# Designing a nanobody against a Streptomyces DUF2690 domain-containing protein

Target, a DUF2690 domain-containing protein from an unclassified Streptomyces: VAVSRWVMVSGRGAQRIASGLRPDTITQRETATGAWVELRHSRICGTTWARMWGGRIGDRIEFVVPGRAGSAHAAEVGNAVEADTYVYTMMAVTAPGTAVRACFLPAGTDTGKRECFDGRVT

Starting nanobody, numbered sequentially along the chain: QVQLVESGGGLVQAGDSLRLSCAASGRTFRLRTMAWFRQAPGKEREFVAAINLRGGSTYYADSVRGRFTISKDNAKNTVNLRMNSLKSEDTAIYYCAARFVPVRNSNIEDYEIDYWGQGTQVTVSS

In silico complex, binder last:
Amino acid sequence: VAVSRWVMVSGRGAQRIASGLRPDTITQRETATGAWVELRHSRICGTTWARMWGGRIGDRIEFVVPGRAGSAHAAEVGNAVEADTYVYTMMAVTAPGTAVRACFLPAGTDTGKRECFDGRVT
Amino acid sequence: QVQLVESGGGLVQAGDSLRLSCAASGRTFRLRTMAWFRQAPGKEREFVAAINLRGGSTYYADSVRGRFTISKDNAKNTVNLRMNSLKSEDTAIYYCAARFVPVRNSNIEDYEIDYWGQGTQVTVSS
């Protein structure tokens, strides 16, 4: 299920959505199965999350702030429509300098194909 | 990593036609949708038209359907908007937009756009 940018920014800042309010991409990586995973940060809201596109039904992403208990969020491609959309995790409050991680978990039975990507909030 | 550059805006009279172009450059190979949005003074930016870069299917806002045509040309990273029968309410800054997922309907949202152009002004006088 997609989560809108204005939901992630906390409150309705529609006029702030103009060119200067778009999230930054910290890390962008293509997975072995061809999905794309990004770590995204909103300077306005002070939050970070992960998103993916190009996934298959059952593919998952996880977002975590390493060392912060309870920070993990996950999202899954639940159906064919979602495979053609951006799929987002929930976001976490992150100050500049915070280390963040996204992991991609491909659909199927082989957990050894997990791929993790690190970034740092600027 | 993708740059979008619009051209073709200007001042025209009601009833005239105008053609906008958007050239995409950079790492464009994974783009799936190109689109036009517009923003009139004091209003939120609104969807105008979109085209899937694979297959070529198109979608339009109700306010422009039948008058505007989005197309891609032989250079596969250039998209045009032909605007016929222009009205004063079409006056706006027109923005080229691109994203990594296909478009399925006319409800494409501003926040799902990954790249925006600088905009080109279209002014329709009576």
């Amino acid at each position: 299920v997609a989560v809108s940018r204005w939901v992630m920014v906390s409150g309705r800042g529609a006029q702030r959505i103009a060119s200067g309010l778009r999230p930054d991409t910290i890390t962008q990586r293509e997975t072995a199965t061809g999905a794309w995973v990004e770590l995204r940060h909103s300077r306005i809201c002070g939050t970070t999350w992960a998103r993916m596109w190009g996934g298959r039904i059952g593919d998952r992403i996880e977002f975590v702030v390493p060392g912060r208990a309870g920070s993990a969020h996950a999202a899954e491609v639940g159906n064919a429509v979602e495979a053609d959309t951006y799929v987002y995790t929930m976001m976490a409050v992150t100050a500049p300098g915070t280390a963040v991680r996204a992991c991609f978990l491909p659909a199927g039975t082989d957990t050894g194909k997990r791929e993790c990507f690190d970034g740092r909030v600027t | 990593q993708v740059q979008l550059v619009e051209s073709g805006g200007g001042l025209v009279q009601a009833g005239d036609s105008l053609r906008l172009s958007c050239a995409a450059s950079g790492r464009t190979f994974r783009l799936r949708t190109m689109a036009w949005f517009r923003q009139a003074p004091g209003k939120e930016r609104e969807f105008v038209a979109a085209i899937n870069l694979r297959g070529g299917s198109t979608y339009y806002a109700d306010s422009v359907r039948g008058r505007f045509t989005i197309s891609k040309d032989n250079a596969k990273n250039t998209v045009n908007l032909r605007m016929n029968s222009l009205k004063s309410e079409d006056t706006a800054i027109y923005y080229c937009a691109a994203r990594f997922v296909p478009v399925r309907n006319s409800n494409i949202e501003d926040y799902e756009i990954d790249y925006w152009g600088q905009g080109t002004q279209v002014t329709v006088s009576s």

Every structure and outcome here is a computed prediction, and binding has not been measured.

## Round 1

Problem: What does Arg30Pro/Tyr111Ile/Glu112Gln/Asp114Phe, spanning the binder's CDR1 and CDR3 loops, do to the starting design?

Solution: Predicted affinity decreases sharply, so the starting design remains the baseline. Originally, Arg30 forms a salt bridge with target Glu30, Asp114 forms one with target Arg51, and Glu112 rests against target Tyr86, while Tyr111 has no steady partner. The mutant cannot be placed reliably. Lost charge pairing may contribute, but no mutation is tested alone.

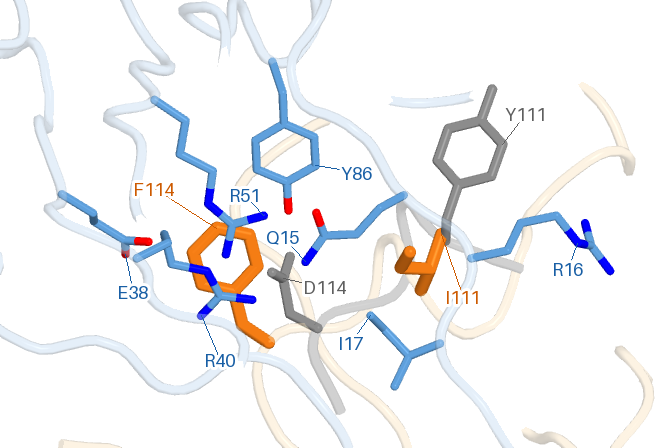
Asp114Phe/Tyr111Ile with target Arg16, Arg51 and Tyr86, showing old side chains in gray, new ones in orange and target residues in blue. Here and below, any dashes link polar atoms that lie close in one sampled model; only those that persist from model to model count as bonds in the text.

## Round 2

Problem: How does Val101Tyr in CDR3 fare?

Solution: The mutant is predicted to bind much more weakly and is discarded. Val101 nestles among target Trp53, Asp84, Thr85 and Tyr86. With tyrosine, no dependable complex emerges, suggesting that its ring is too large for this space.

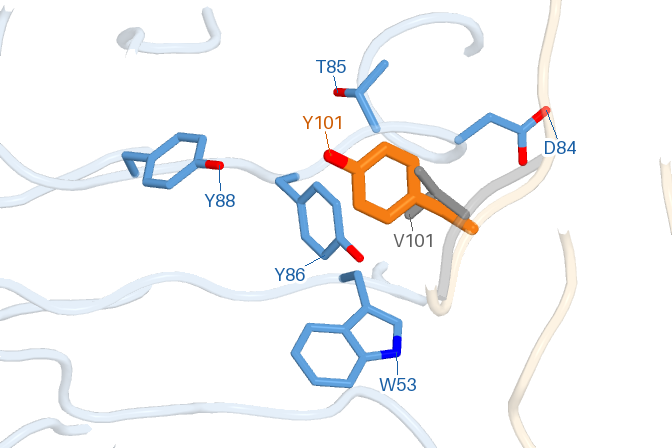
Val101Tyr laid onto the baseline pose, with target Trp53, Asp84, Thr85 and Tyr86.

## Round 3

Problem: What follows from Phe100Lys in CDR3?

Solution: It is expected to reduce affinity greatly, and the baseline stands. Phe100 lies against target Trp53 and Tyr86, with a backbone hydrogen bond to the latter. The lysine variant has no convincing placement, perhaps because a flexible, charged chain replaces a flat ring poorly.

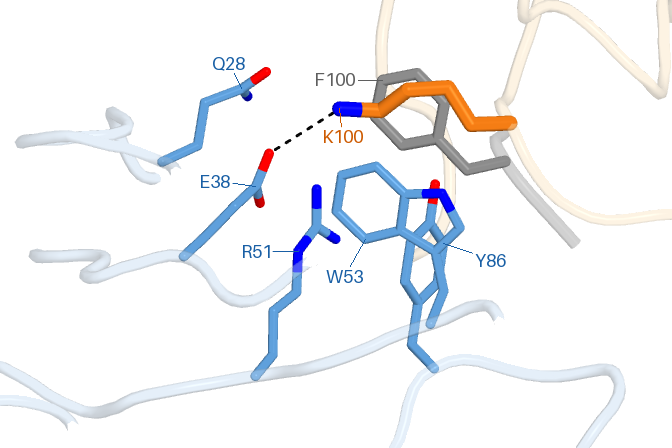
Phe100Lys with target Arg51, Trp53 and Tyr86.

## Round 4

Problem: What is the effect of Arg104Gly in CDR3?

Solution: By the model, this design is far less likely to bind, so Arg104 stays. Its salt bridge to target Asp84 is impossible with glycine, and the binder's position becomes uncertain. Removing the whole side chain may both cost that contact and loosen the loop.

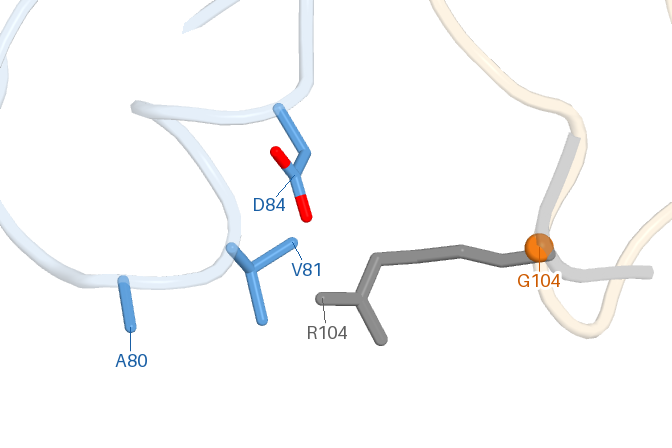
Arg104Gly laid onto the baseline pose, with target Ala80, Val81 and Asp84.

## Round 5

Problem: How does Arg30Ser/Arg104Gln/Tyr111Lys/Glu112Ile, across CDR1 and CDR3, compare with the baseline?

Solution: Predicted affinity decreases steeply, and the set is dropped. It removes the arginines that pair with target Glu30 and Asp84, replaces the glutamate beside target Tyr86, and adds a positive charge at binder position 111. No reliable complex is available to show which change matters.

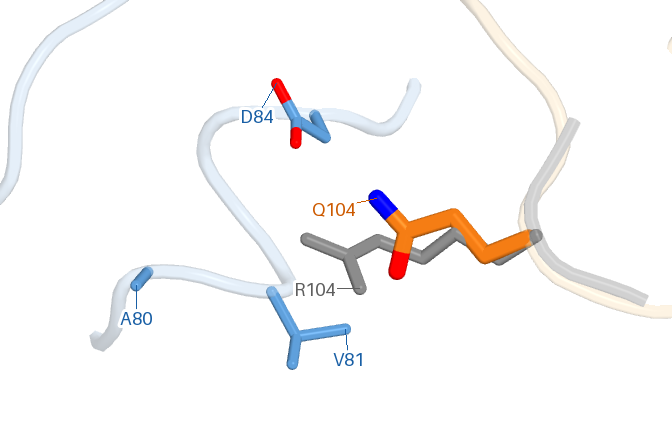
Arg104Gln laid onto the baseline pose, with target Ala80, Val81 and Asp84.

## Round 6

Problem: What happens when Tyr111Phe removes a hydroxyl from CDR3?

Solution: Predicted affinity increases greatly, making this the new baseline. Tyr111 has no steady contact, whereas Phe111 lies against target Arg12, Gln15 and Arg16 and makes a backbone hydrogen bond to Gln15. The binder shifts, and its Glu112 gains a salt bridge to target Arg12 and a hydrogen bond to target Tyr88. The less polar ring may suit the hydrocarbon stretches of its new neighbours.

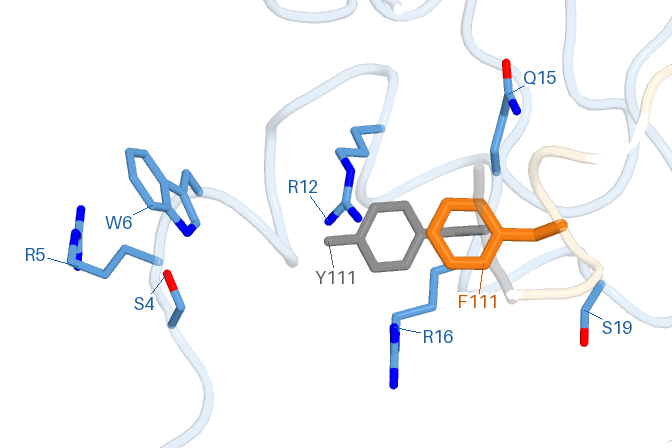
Tyr111Phe with target Arg12, Gln15 and Arg16.

## Round 7

Problem: What does Phe100Ile/Phe111Leu/Ile113Lys do in CDR3?

Solution: The variant is predicted to bind far more weakly and is set aside. In the baseline, Phe100 meets target Trp53 and Tyr86, Phe111 meets the patch around target Gln15, and the Ile113 backbone bonds to target Arg22. The mutant has no trustworthy placement, possibly owing to the lost rings or the added charge.

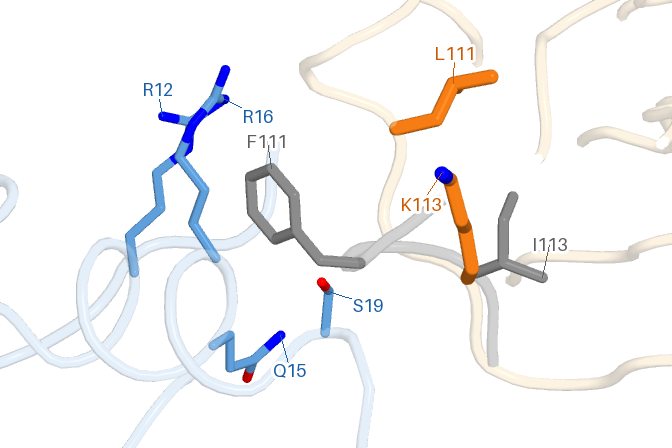
Phe111Leu/Ile113Lys laid onto the baseline pose, with target Arg12, Gln15 and Arg16.

## Round 8

Problem: How does the binder respond to Glu112Met in CDR3?

Solution: The mutation is expected to reduce affinity substantially, so Glu112 stays. Glutamate pairs with target Arg12, leans on target Tyr86 and hydrogen-bonds to target Tyr88. Methionine has similar reach but no carboxylate, which may explain why no dependable complex emerges.

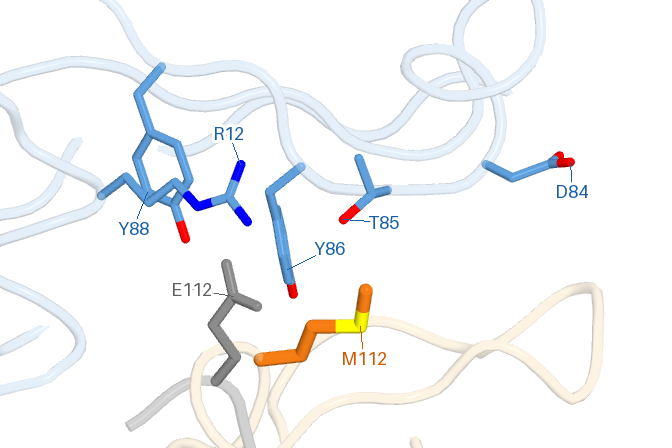
Glu112Met with target Arg12, Tyr86 and Tyr88.

## Round 9

Problem: What comes of Arg30Ser/Phe100His/Arg104Gln/Ile113Phe in CDR1 and CDR3?

Solution: This design is predicted to bind more tightly and becomes the baseline. His100 preserves the contacts with target Trp53 and Tyr86, plausibly because it is also a flat ring. Ser30 touches target Trp53 instead of Glu30 and Trp36. Gln104 loses the salt bridge to target Asp84, and Phe113 the backbone bond to target Arg22, leaving only glancing contacts.

Binder Asp114 gains a salt bridge to target Arg40, but loses its hydrogen bond to target Tyr86 and nears the like-charged target Glu38. These mixed changes do not readily explain the gain.

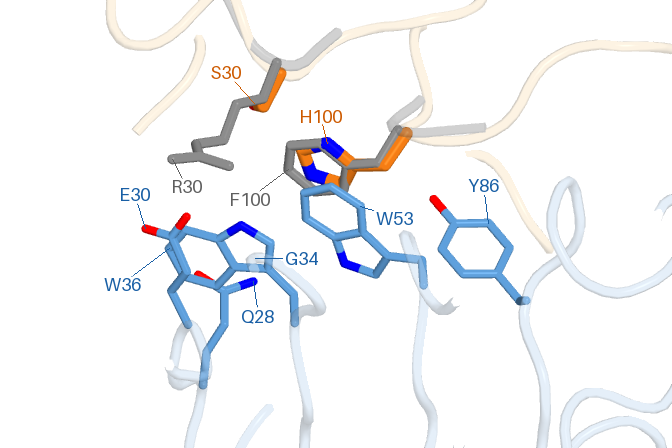
Phe100His/Arg30Ser with target Glu30, Trp36, Trp53 and Tyr86.

## Round 10

Problem: Where does Arg99Met/Gln104Arg/Asp114Thr in CDR3 lead?

Solution: The set is expected to enhance affinity and is carried forward. Met99, like arginine, rests on target Tyr86. Arg104 restores the salt bridge to target Asp84 and bonds to its backbone. Thr114 exchanges salt bridges with target Arg40 and Arg51 for hydrogen bonds to target Arg51 and Tyr86, possibly easing repulsion from target Glu38. No single mutation can take the credit.

The binder also shifts: Arg32 pairs with target Asp84, Phe111 moves onto target Leu21, Pro23 and Tyr88, and Glu109 loses a salt bridge to target Arg16.

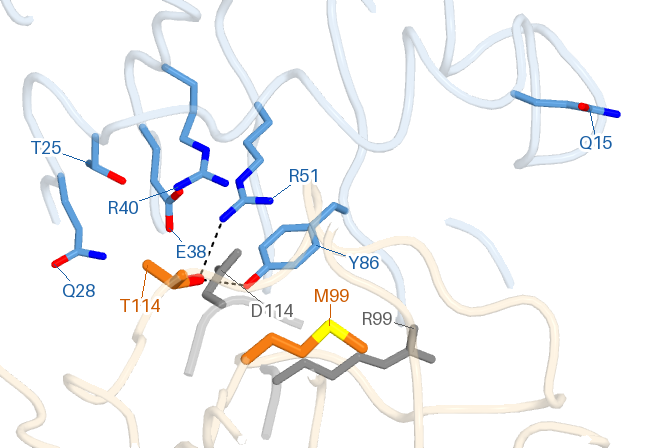
Asp114Thr/Arg99Met with target Glu38, Arg40, Arg51 and Tyr86.

## Round 11

Problem: How does Glu109Phe/Asp110Leu/Phe111Tyr/Phe113Ala in CDR3 fare?

Solution: Predicted affinity decreases greatly, leaving the baseline in place. The binder sits differently, with Tyr111 against target Ser19 and Arg22 instead of Leu21, Pro23 and Tyr88. Phe109 reaches target Ser19, while Leu110 loses that contact and Ala113 loses the backbone bond to target Arg40. The result fits a preference for phenylalanine at binder position 111, without isolating it.

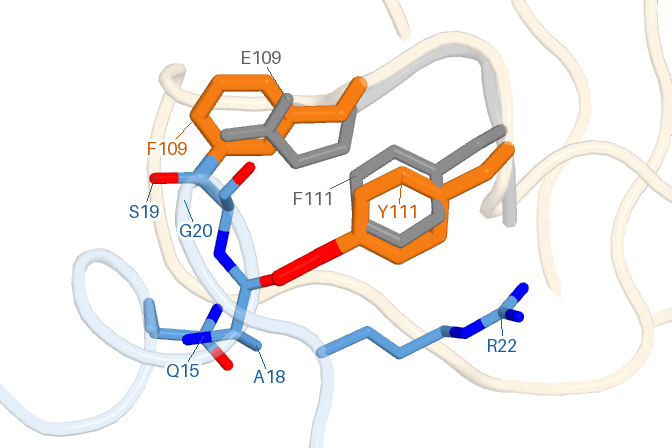
Phe111Tyr/Glu109Phe with target Ala18, Ser19 and Arg22, the old binder laid onto the new pose.

## Round 12

Problem: What is the effect of Met99Asp/Phe111Met/Thr114Ser in CDR3?

Solution: The variant is much less likely to bind, by the model, and is not kept. As the binder shifts, Met111 holds none of the ring's contacts. Asp99 and Ser114 hydrogen-bond to target Tyr86, but Ser114 lacks threonine's bond to target Arg51. Binder His100 and Glu112 also lose backbone bonds, and a new salt bridge from Glu112 to target Arg40 apparently cannot compensate.

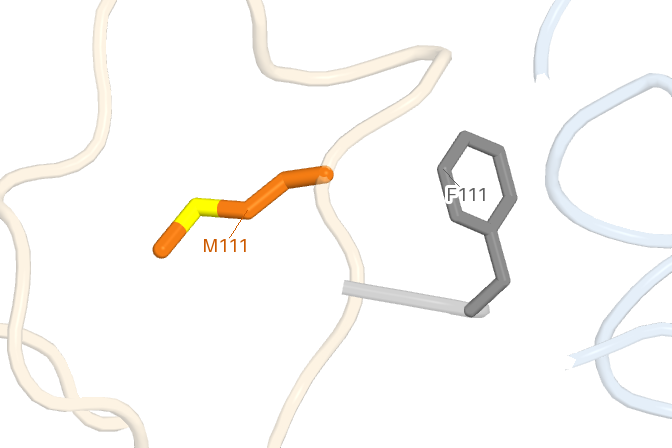
Phe111Met, the old binder laid onto the new pose, with no target residue close enough to draw.

## Round 13

Problem: What happens with Val101Trp in CDR3?

Solution: It is predicted to bind far more weakly, so Val101 stays. Valine sits against target Thr85 and Tyr86, whereas tryptophan leaves the complex unresolved. Together with the tyrosine result, this suggests little room for bulk.

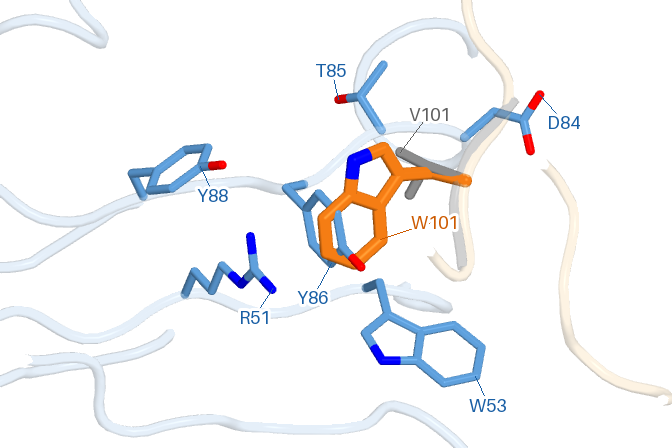
Val101Trp laid onto the baseline pose, with target Trp53, Thr85 and Tyr86.

## Round 14

Problem: What does Ser30His do in CDR1?

Solution: Predicted affinity is essentially unchanged, and the baseline keeps serine. Ser30 only grazes target Trp53, while His30 rests against it. The fuller contact seems to add little.

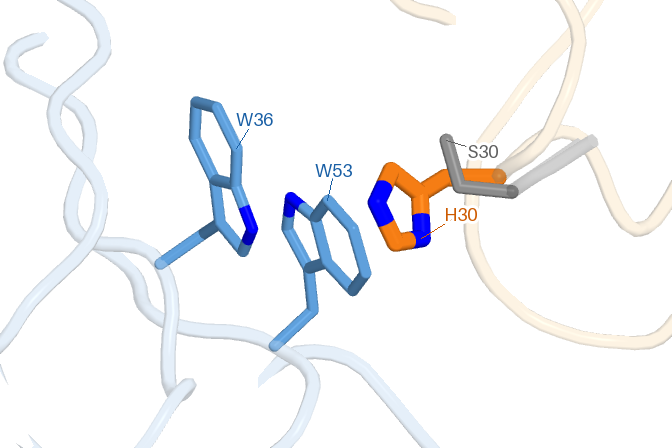
Ser30His with target Trp36 and Trp53.

## Round 15

Problem: How does Pro102Leu/Glu109Ala/Tyr115Lys in CDR3 compare?

Solution: It is expected to reduce affinity sharply and is discarded. In the baseline, Pro102 touches target Asp84, Glu109 brushes target Ala18, and Tyr115 hydrogen-bonds to target Gln28. The mutant cannot be positioned reliably, perhaps through losing proline's rigidity or tyrosine's bond.

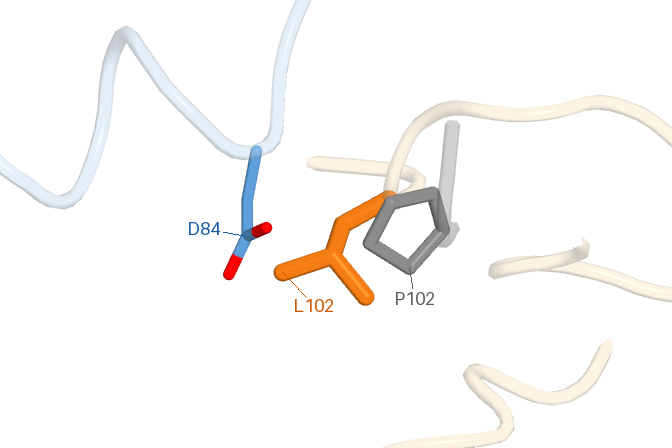
Pro102Leu with target Asp84.

## Round 16

Problem: What follows from Arg32Ile in CDR1?

Solution: Predicted affinity decreases steeply, so Arg32 stays. Its salt bridge to target Asp84 disappears, and the binder reorients with Ile32 against target Trp36, Trp53 and Gly54. This hydrophobic contact appears a poor exchange for the charge pair.

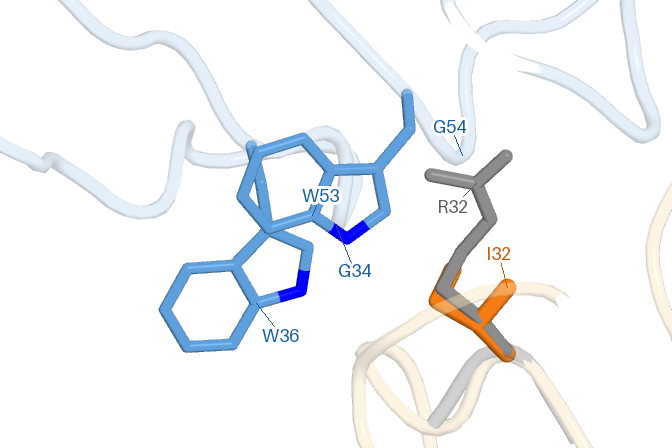
Arg32Ile with target Trp36, Trp53 and Gly54, the old binder laid onto the new pose.

## The resulting design

The best design comes from round 10. It carries Arg30Ser/Arg99Met/Phe100His/Tyr111Phe/Ile113Phe/Asp114Thr and is predicted to bind much more tightly than the start.

Final sequence: QVQLVESGGGLVQAGDSLRLSCAASGRTFSLRTMAWFRQAPGKEREFVAAINLRGGSTYYADSVRGRFTISKDNAKNTVNLRMNSLKSEDTAIYYCAAMHVPVRNSNIEDFEFTYWGQGTQVTVSS

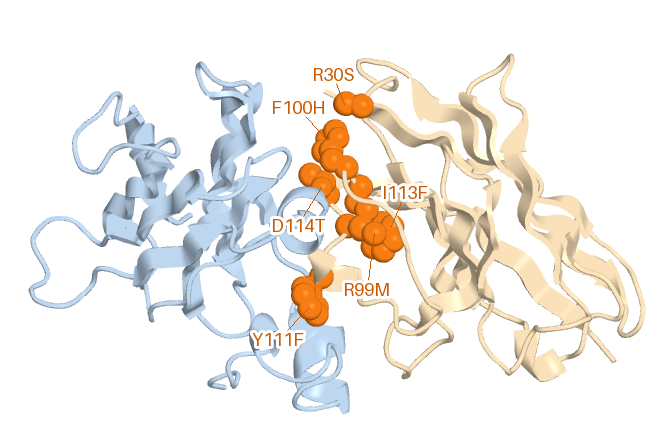
The final complex, with the target pale blue, the binder pale orange and side chains that differ from the start as orange spheres.

## What this target wants from a binder

The predictions favor an interface carried mainly by CDR3. The clearest gain comes from phenylalanine at binder position 111, which ends up against target Leu21, Pro23 and Tyr88. Around target Trp53, Thr85 and Tyr86, they favor a flat ring at binder position 100 and compact valine at 101.

The favored polar pairings are binder Arg32 and Arg104 with target Asp84, although Gln104 is tolerated in one combination, and binder Glu112 with target Tyr88. Support for binder Met99, Pro102, Phe113, Thr114 and Tyr115 comes only from combined mutations, while position 30 accepts serine or histidine.

The predictions argue against large aromatics at binder position 101, lysine at 100, glycine at 104, and hydrophobic replacements for Arg32 or Glu112.